This site on a glyoxalase-related protein domain-containing protein from Enterobacterales posed a mixed chemical problem. A binder had to cover helical leucines while accommodating a neighbouring loop in which valines sat beside a glutamate, a glutamine and polar backbone groups. All structures and outcomes here were computed, and none was checked by experiment.

Target sequence: MSHTENNDNLLCTRIEALKLTAVQDSIKQVITGFVVEGQLDITQLKLHAHLLRKKLQAEGTTLKTTHAQELVACKHGFRNWQAAIVGLKP

Starting antibody Fv: VH: QVQLVQSGAEVKKPGASVKVSCKASGYTESIPYINWVRQAPGQGLEWMGWIDRIFGTTNYAQKVQGRVTMTADTSTSTAYMDLRSLRSDDTAVYYCARPLLRTAGGYGSVWGQGTTVTVSS VL: DIVMTQTPLSLSVTPGQPASISCKSSQSLLDNIGNTQLYWYLQKPGQPPQLLIYKASNRASGVPDRFSGSGSGTDFTLKISRVEAEDVGIYYCMQLLGKPYTFGQGTKVEIK

Predicted starting complex, target first:
Amino acid sequence: MSHTENNDNLLCTRIEALKLTAVQDSIKQVITGFVVEGQLDITQLKLHAHLLRKKLQAEGTTLKTTHAQELVACKHGFRNWQAAIVGLKP
Amino acid sequence: QVQLVQSGAEVKKPGASVKVSCKASGYTESIPYINWVRQAPGQGLEWMGWIDRIFGTTNYAQKVQGRVTMTADTSTSTAYMDLRSLRSDDTAVYYCARPLLRTAGGYGSVWGQGTTVTVSS
Amino acid sequence: DIVMTQTPLSLSVTPGQPASISCKSSQSLLDNIGNTQLYWYLQKPGQPPQLLIYKASNRASGVPDRFSGSGSGTDFTLKISRVEAEDVGIYYCMQLLGKPYTFGQGTKVEIK
């Protein structure tokens, strides 16, 4: 399977695990709109998590930083945030 | 639809500085990074650096390190590139850009119209 | 720095004929998550660059299917199956793998 197809499954599973199914479509729409500048690194994931939180807050959903970080990590195929930190070390 | 509009042409003497502005319109939150690229007359494209508009983090090409400062003003959706200690070989068109951008139909890019900076004695 | 080398630097094409541009990088452009960080831009006369191909082989939105990108690792090709008058300009490959981000020298395409 391609990275994108595996990542979509992982993201949906994480959304369900975090009990965010009610806003799943909004999360997916926001997250898929983020574009990585150059090679992916942890700084960009932190920025995307921040922007996800801001966009959901504007729609009335408060999202914890740790959950936003988990979601953006899963979008890129990491099982969790810690895996992203390890996998994106310089 | 996102647009980047730059400040007008500048003529400078060696040793002076120039500050080019780049105003984003049509969207403010989908452009977290602004790149600066220049093109000397008849030459190719040269990346100068980028700025993260949200946290203010910058990355500069080594060739201009120490002479360039990139800033952003989120209240006006405007990014700035300040180049100091100008030399004649800084004569170029300066672009602000998003090399890759998500669009409704897939992916694209957005480039400002360019700002001509001429450095001459 | 990652050096990007384009060939040819100039190309004169009869309308309707194919064109092919090579871009070689000094190191692999495959990133740590499986993307190839190679991009093609067209700069038409008097205009800023515009994206044609992203991540080696994907056409940007609104780009005609006569444009195609291929390649992996260090060797990349942009093909135009039938050159039209509106395709005139300078074509650049760009790598977004490592800072500083770098461009090839450009390939000028003209109609003869």
């Amino acid at each position: 399977m391609s990275h994108t197809e595996n990542n979509d499954n992982l993201l949906c599973t994480r959304i369900e695990a975090l009990k965010l199914t009610a806003v799943q479509d909004s999360i997916k729409q926001v997250i898929t709109g983020f574009v990585v500048e150059g090679q992916l690194d942890i700084t960009q994931l932190k920025l995307h998590a921040h922007l996800l939180r801001k966009k959901l807050q504007a729609e009335g959903t408060t999202l914890k930083t740790t959950h936003a970080q988990e979601l953006v990590a899963c979008k890129h195929g990491f099982r969790n945030w810690q895996a992203a930190i390890v996998g994106l070390k310089p | 639809q996102v647009q980047l509009v730059q400040s007008g042409a500048e003529v400078k003497k060696p040793g002076a500085s120039v500050k080019v502005s780049c105003k984003a319109s049509g969207y403010t939150e989908s452009i977290p990074y602004i790149n600066w690229v220049r093109q000397a007359p008849g030459q190719g494209l040269e990346w100068m650096g980028w700025i993260d508009r949200i946290f203010g983090t910058t990355n500069y090409a080594q060739k201009v390190q120490g002479r360039v400062t990139m800033t952003a003003d989120t209240s006006t959706s405007t990014a700035y590139m300040d180049l100091r200690s100008l030399r004649s070989d800084d004569t170029a068109v300066y672009y602000c850009a998003r090399p890759l951008l998500r669009t409704a139909g897939g992916y694209g890019s957005v480039w400002g119209q360019g700002t001509t900076v001429t450095v001459s004695s | 720095d990652i050096v990007m080398t384009q060939t040819p630097l100039s190309l004169s094409v009869t309308p309707g004929q194919p064109a092919s541009i090579s871009c070689k990088s000094s190191q692999s452009l495959l990133d740590n998550i499986g993307n190839t960080q190679l991009y093609w831009y067209l700069q038409k006369p008097g205009q800023p660059p515009q994206l044609l191909i992203y991540k080696a082989s994907n056409r940007a939105s609104g780009v005609p299917d006569r444009f195609s990108g291929s390649g992996s690792g260090t060797d990349f090709t942009l093909k135009i199956s039938r050159v039209e008058a509106e395709d005139v300009g300078i074509y650049y490959c760009m790598q977004l793998l490592g800072k500083p981000y770098t461009f090839g020298q450009g390939t000028k395409v003209e109609i003869k």

Numbering is sequential along each chain and follows no antibody convention.

## Variant 1

Heavy-chain D52E+L100T came with light-chain L97E. In the starting design, heavy-chain Asp52 lay against target Leu47, heavy-chain Leu100 against target Val35, and light-chain Leu97 against target Gln39. With these replacements, the binder was predicted to hold the target less firmly. No reliable pose emerged, although exchanging leucines for polar residues plausibly cost nonpolar contact with the loop.

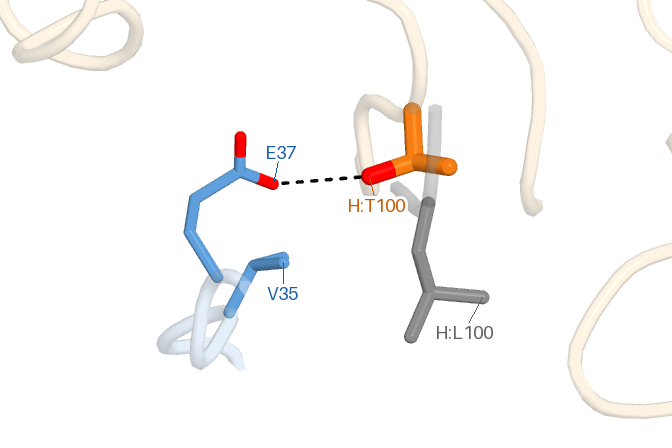
Heavy-chain L100T beside target Val35 and Glu37, with the old side chain gray, the new one orange and target residues blue. Only one of the repeated predictions is pictured each time, with dashes for its possible hydrogen bonds; the discussion ignores those that don't recur across predictions.

## Variant 2

Heavy-chain I54R+Y107K was paired with light-chain Q37Y. Heavy-chain Ile54 had covered target Leu47, His50 and Leu51, heavy-chain Tyr107 target Val35, and light-chain Gln37 target Gly38. Relative to the current lead, the set was predicted to be detrimental to binding. Its placement was uncertain, but charges facing leucine and valine were a possible liability.

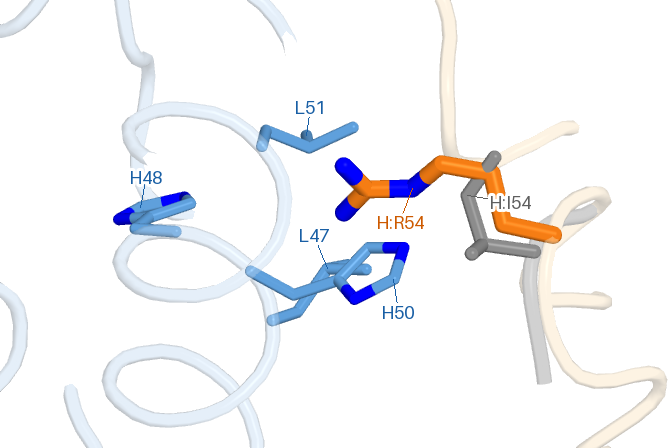
Heavy-chain I54R, laid onto the earlier pose, with target Leu47, His48, His50 and Leu51.

## Variant 3

Heavy-chain E29I+R98K accompanied light-chain Y101D. Heavy-chain Glu29 had grazed target Leu51, heavy-chain Arg98 had formed a salt bridge with target Glu37, and light-chain Tyr101 had rested on target Gly38. Engineered into the current lead, these replacements loosened predicted binding. There was no dependable structure to explain why, though the new aspartate may have repelled target Glu37.

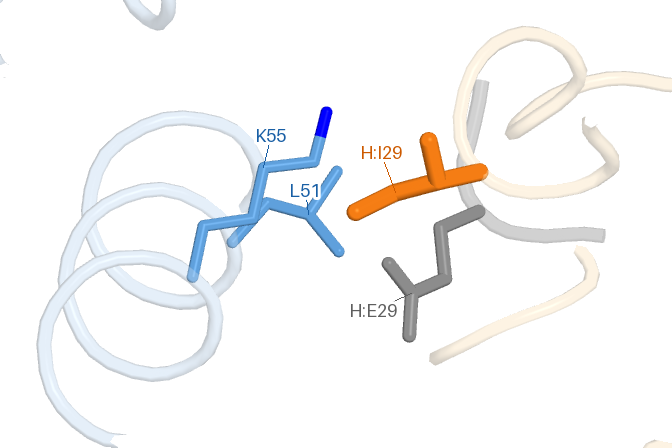
Heavy-chain E29I, superimposed on the earlier pose, near target Leu51 and Lys55.

## Variant 4

Heavy-chain E29R+F55Y joined light-chain D31G+N32D. Heavy-chain Glu29 had brushed target Leu51, while heavy-chain Phe55 covered target Leu47 and His50. Light-chain Asp31 had met target Gln39, and light-chain Asn32 had skimmed target Gln39, Leu40, Gly87 and Leu88. Set against the current lead, this variant was a weaker predicted binder. Its pose was unresolved, leaving the cause open.

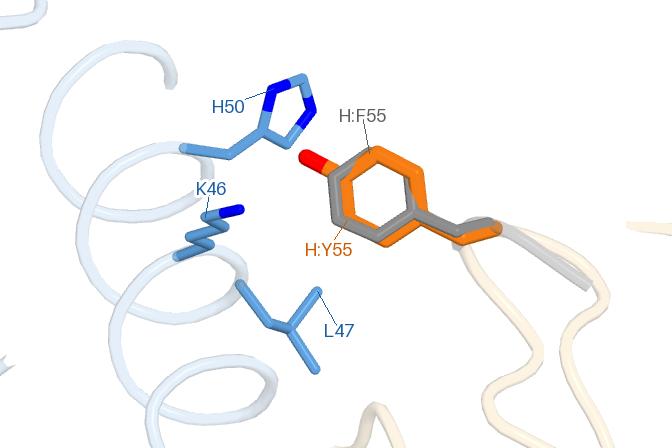
Heavy-chain F55Y, overlaid on the earlier pose, with target Lys46, Leu47 and His50.

## Variant 5

Heavy-chain I54N alone altered the CDR-H2 residue lying across target Leu47, His50 and Leu51. With asparagine there, the binder was expected to grip less firmly, so the starting design remained the current lead. No trustworthy pose resulted, but this isolated replacement suggested that the helix face preferred hydrocarbon to an amide, which is costly to strip of water.

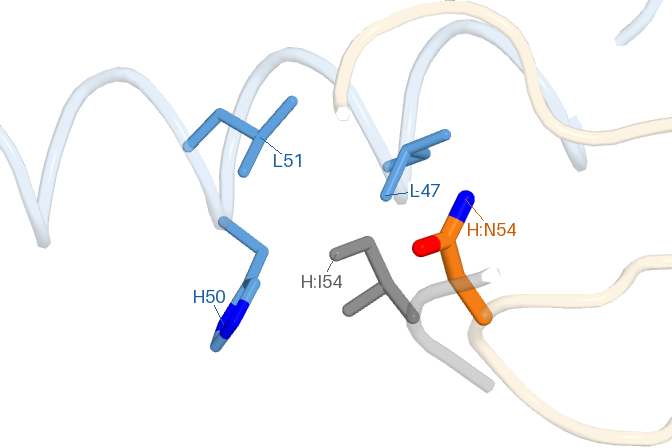
Heavy-chain I54N with target Leu47, His50 and Leu51.

## Variant 6

Light-chain I33F changed a CDR-L1 isoleucine that had rested on target Leu40. The replacement was predicted to be highly beneficial, and the variant became the current lead. The phenylalanine kept target Leu40 and also reached target Phe78 and Leu88, while heavy-chain Pro99 gained contact with target Glu37. The broad ring apparently spanned a hydrophobic patch that isoleucine had only partly covered.

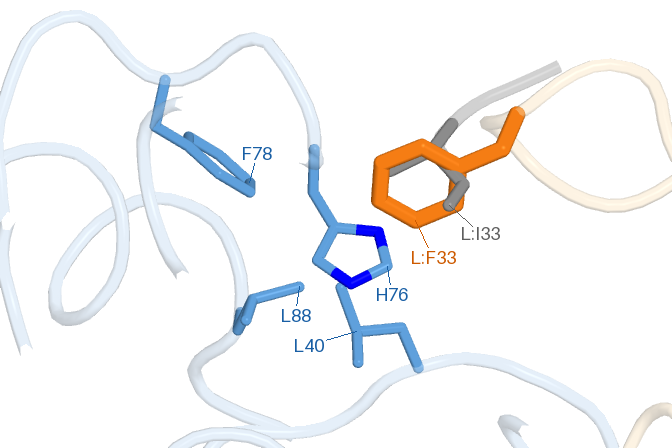
Light-chain I33F among target Leu40, His76, Phe78 and Leu88.

## Variant 7

Heavy-chain P32M+Y33S+W50N came with light-chain D31T. On the heavy chain, Pro32 had touched target Leu47, Tyr33 had met target Gln44 and Leu47, and Trp50 had grazed target Glu37 and Thr43. Light-chain Asp31 had contacted target Gln39. Built into the current lead, the set preserved predicted binding and was not retained.

The methionine reached target Leu47, His48 and Leu51, the serine and asparagine hydrogen-bonded to target Glu37, and heavy-chain Glu29 paired with target Lys55. Lost aromatic surface and the threonine's faint contact with target Gln39 may have offset those gains.

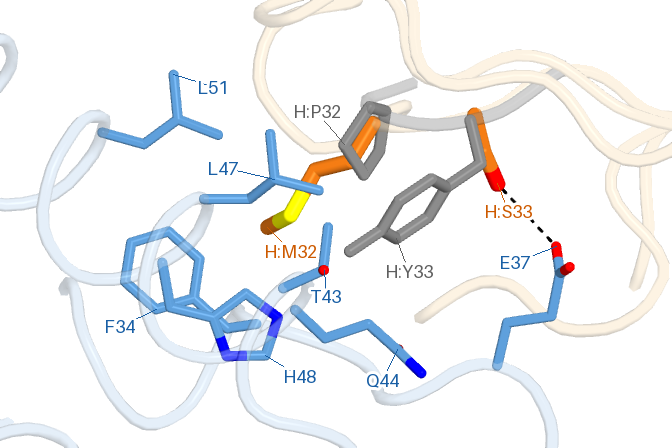
Heavy-chain P32M+Y33S with target Phe34, Glu37, Thr43, Gln44, Leu47, His48 and Leu51.

## Variant 8

Light-chain F33L substituted leucine for the ring contacting target Leu40, Phe78 and Leu88. The variant was a far weaker predicted binder than the current lead. Of those partners, leucine kept only Leu40, and a backbone hydrogen bond between light-chain Leu96 and target Gln39 did not compensate. Since both leucine and isoleucine fell short, the ring's reach and shape probably mattered beyond simple hydrophobicity.

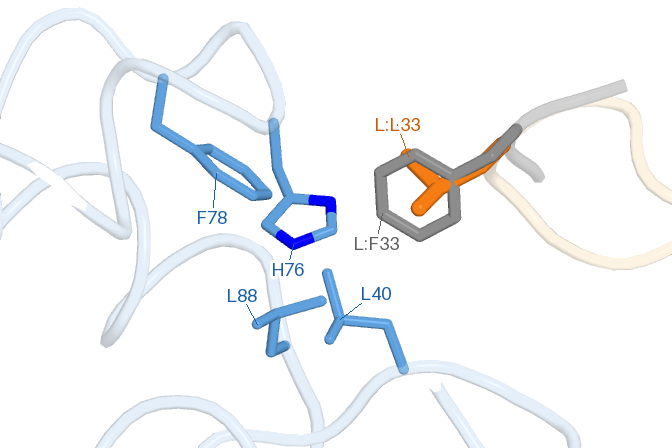
Light-chain F33L among target Leu40, His76, Phe78 and Leu88.

## Variant 9

Heavy-chain D52A shortened a CDR-H2 residue that by then only brushed target Thr43 and Leu47. With alanine, the modelled binder held the target about as firmly, and the current lead stood. Alanine settled against target Leu47. Elsewhere, salt bridges linked heavy-chain Glu29 to target Lys55 and light-chain Lys99 to target Asp41, and heavy-chain Tyr33 hydrogen-bonded to target His48. The carboxylate seemed dispensable, though the added contacts brought no clear benefit.

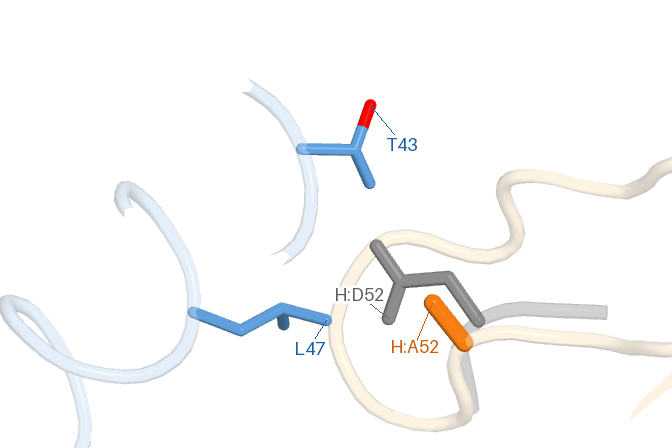
Heavy-chain D52A beside target Thr43 and Leu47.

## Variant 10

Heavy-chain Y33Q+R102Y was combined with light-chain Q37T. Heavy-chain Tyr33 had lain against target Gln44 and Leu47, and heavy-chain Arg102 against target Gly33, while light-chain Gln37 had hydrogen-bonded to the backbone of target Gly38. The combination was predicted to be severely detrimental. It could not be placed reliably, but threonine may have been too short to preserve that hydrogen bond.

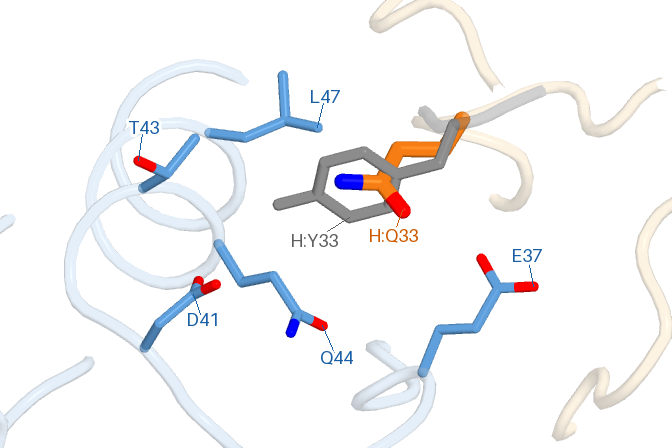
Heavy-chain Y33Q with target Glu37, Asp41, Thr43, Gln44 and Leu47.

## Variant 11

Heavy-chain F55I+R98K accompanied light-chain N35Y. Heavy-chain Phe55 had covered target Lys46, Leu47 and His50, and heavy-chain Arg98 had engaged target Glu37 and the target Val35 backbone. Light-chain Asn35 had no consistent partner. Introduced into the current lead, the replacements loosened computed binding.

Lysine kept the salt bridge but lost the backbone hydrogen bond, and neither the isoleucine nor the tyrosine made lasting contact. Either heavy-chain loss could have contributed.

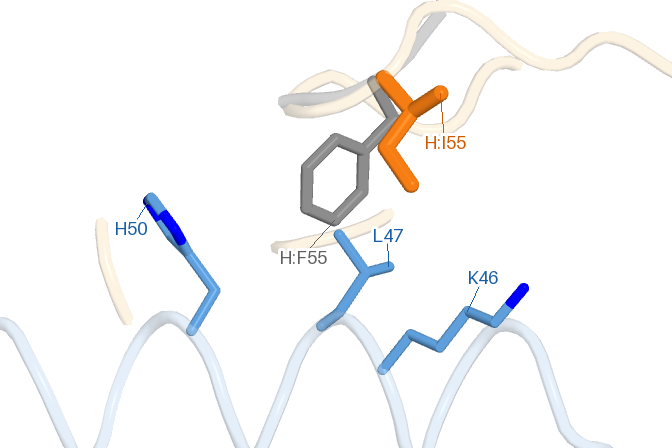
Heavy-chain F55I with target Lys46, Leu47 and His50.

## Variant 12

Heavy-chain L101W enlarged a CDR-H3 residue that had scarcely reached target Val35. The variant was a roughly equivalent predicted binder and was not carried forward. Tryptophan lay against target Val35, heavy-chain Ile54 met target Leu51, and light-chain Tyr101 hydrogen-bonded to target Glu37. Perhaps neighbouring binder residues already covered the valine adequately.

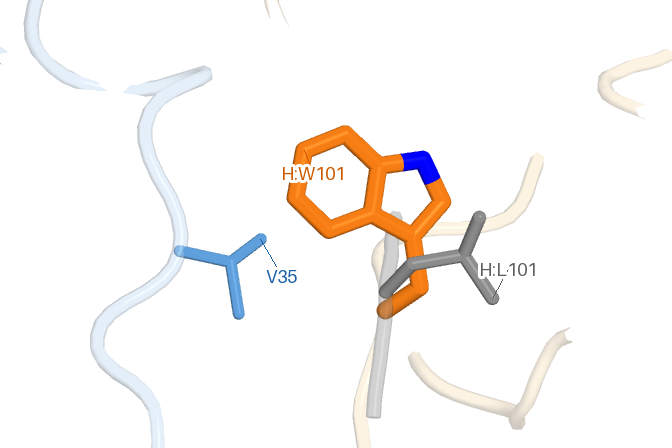
Heavy-chain L101W beside target Val35.

## Variant 13

Heavy-chain R98Y+R102L joined light-chain N32R. Heavy-chain Arg98 had bonded to target Glu37 and the target Val35 backbone, heavy-chain Arg102 had touched target Gly33, and the light-chain Asn32 backbone had hydrogen-bonded to target Gln39. With these replacements, the binder was predicted to hold the target more firmly and became the current lead.

The tyrosine found no stable partner, but the leucine covered target Gly33 and Val35, and the new arginine hydrogen-bonded to the target Gly87 backbone. Heavy-chain Glu29 also met target Leu51 and paired with target Lys55. Together, these gains apparently outweighed the lost salt bridge to target Glu37.

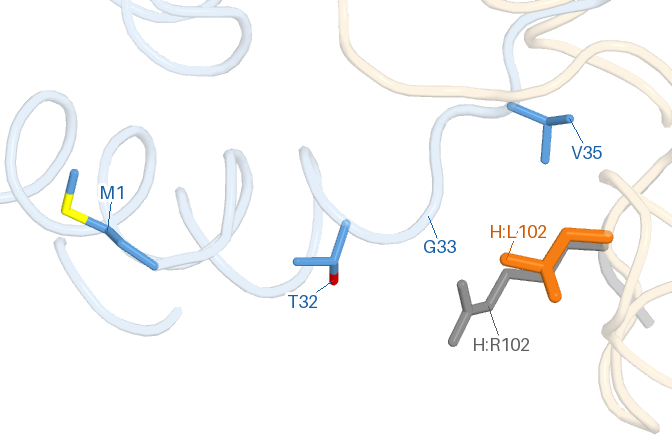
Heavy-chain R102L with target Met1, Thr32, Gly33 and Val35.

## Variant 14

Heavy-chain Y33S+T57K+Y98R came with light-chain L97F. Heavy-chain Tyr33 had contacted target Glu37, Thr43 and Gln44 and hydrogen-bonded to target Asp41, whereas heavy-chain Thr57 and Tyr98 lacked steady partners. Light-chain Leu97 had met target Gln39 through packing and a backbone hydrogen bond. The set was predicted to be beneficial and became the current lead.

The restored arginine recovered its bonds to target Glu37 and Val35, the lysine hydrogen-bonded to target Thr43, and the phenylalanine preserved the contacts with target Gln39. The serine only grazed target Glu37, which gained a hydrogen bond from heavy-chain Trp50. Heavy-chain Pro32 and Asp52 added helix contacts, while heavy-chain Glu29 lost its salt bridge and heavy-chain Ser30 left the target loop. Better pairing of the target glutamate was a plausible, though not isolated, cause.

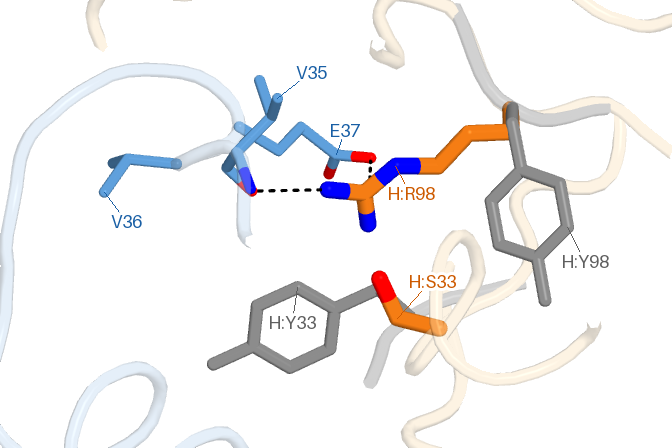
Heavy-chain Y33S+Y98R with target Val35, Val36 and Glu37, the old binder laid onto the new pose.

## Variant 15

Heavy-chain L100F changed a CDR-H3 leucine resting on target Val35. Engineered into the current lead, it left predicted binding about the same and was not kept. Phenylalanine met the same valine without finding another partner, suggesting that leucine was already large enough.

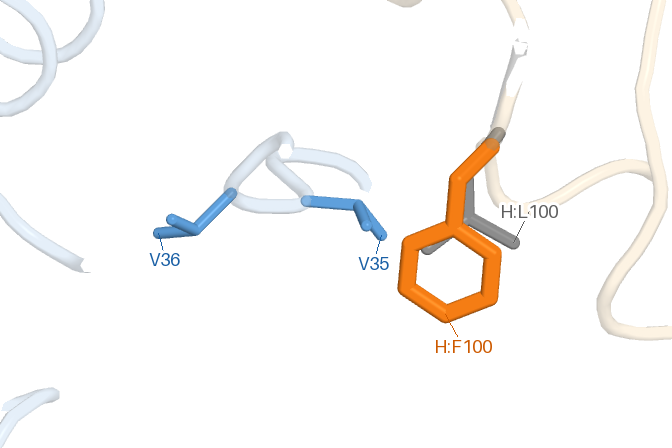
Heavy-chain L100F beside target Val35 and Val36.

## Variant 16

Heavy-chain L102Q was paired with light-chain D31Y+Q37Y. Heavy-chain Leu102 had by then only skimmed target Thr32, Gly33 and Val35. Light-chain Asp31 had touched target Gln39, and light-chain Gln37 had bonded to the target Gly38 backbone. Against the current lead, this was a much weaker predicted binder.

The new glutamine met target Val35 and both tyrosines contacted the loop, but the bond to target Gly38 disappeared. Light-chain Phe33 also left target Leu40 and Leu88 for target His3. The added CDR-L1 bulk may have displaced that ring from its patch.

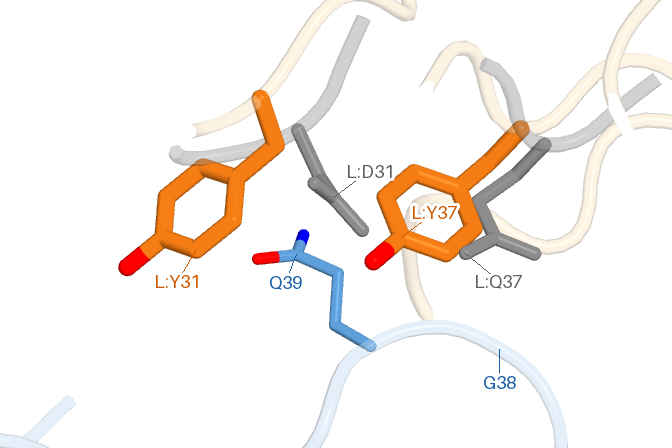
Light-chain D31Y+Q37Y with target Gly38 and Gln39.

## Variant 17

Heavy-chain N35R+D52R+I54Q accompanied light-chain F97Q. Heavy-chain Asn35 had hydrogen-bonded to target Glu37, heavy-chain Asp52 had touched target Leu47, and heavy-chain Ile54 had covered target Leu47, His50 and Leu51. Light-chain Phe97 had lain against target Gln39. With this set, the binder was predicted to hold the target far less firmly.

The pose shifted, and heavy-chain Arg35 and Arg52 formed salt bridges with target Glu37 and Asp41, respectively. However, heavy-chain Gln54 made no lasting contact, heavy-chain Phe55 slid from target Leu47 to Thr43, and light-chain Gln97 kept only its backbone bond. The new charge pairs apparently could not repay the lost hydrophobic packing.

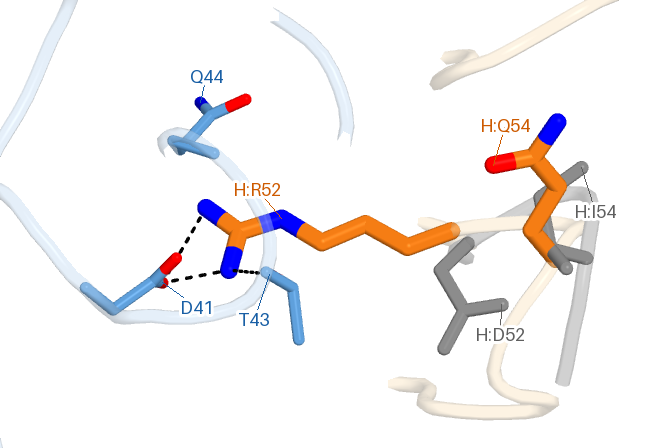
Heavy-chain D52R+I54Q with target Asp41, Thr43 and Gln44, the old binder laid onto the new pose.

## The best design and what the predictions favored

Variant 14 was the best overall, with a confidently modelled interface and far better predicted binding than the start. It carried heavy-chain Y33S+T57K+R102L and light-chain N32R+I33F+L97F.

Final sequence: VH: QVQLVQSGAEVKKPGASVKVSCKASGYTESIPSINWVRQAPGQGLEWMGWIDRIFGKTNYAQKVQGRVTMTADTSTSTAYMDLRSLRSDDTAVYYCARPLLLTAGGYGSVWGQGTTVTVSS VL: DIVMTQTPLSLSVTPGQPASISCKSSQSLLDRFGNTQLYWYLQKPGQPPQLLIYKASNRASGVPDRFSGSGSGTDFTLKISRVEAEDVGIYYCMQLFGKPYTFGQGTKVEIK

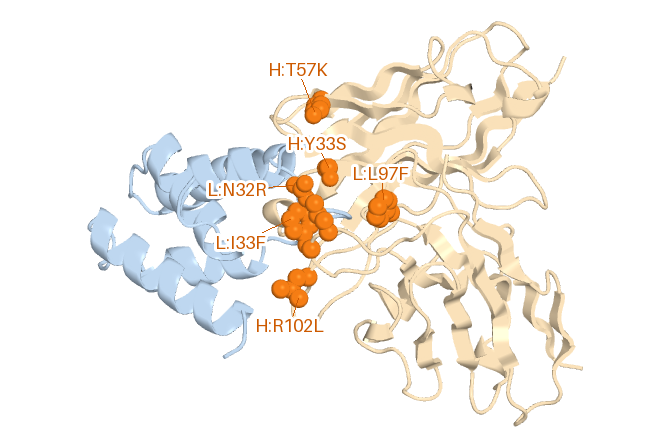
The whole final complex, with the target pale blue, the binder pale orange and side chains differing from the start as orange spheres.

The predictions most clearly favored phenylalanine at light-chain position 33, against target Leu40 and Leu88, and a hydrophobic residue at heavy-chain position 54, against target Leu47, His50 and Leu51. Heavy-chain Phe55 extended that helix coverage. Target Val35 was adequately served by leucines at heavy-chain positions 100 and 101, where larger rings added no clear benefit.

Along the target loop, the favored design offered well-placed polar partners: heavy-chain Asn35, Trp50 and Arg98 and light-chain Tyr101 for target Glu37, and light-chain Gln37 for the target Gly38 backbone. Light-chain Arg32 and heavy-chain Lys57 added hydrogen bonds to target Gly87 and Thr43. These preferences rested on combined replacements, and one improved variant lacked heavy-chain Arg98 altogether.

The predictions argued against smaller aliphatic residues at light-chain position 33, polar or charged residues at heavy-chain position 54 and, more tentatively, replacing light-chain Gln37 or gaining salt bridges at the expense of covering the target's leucines.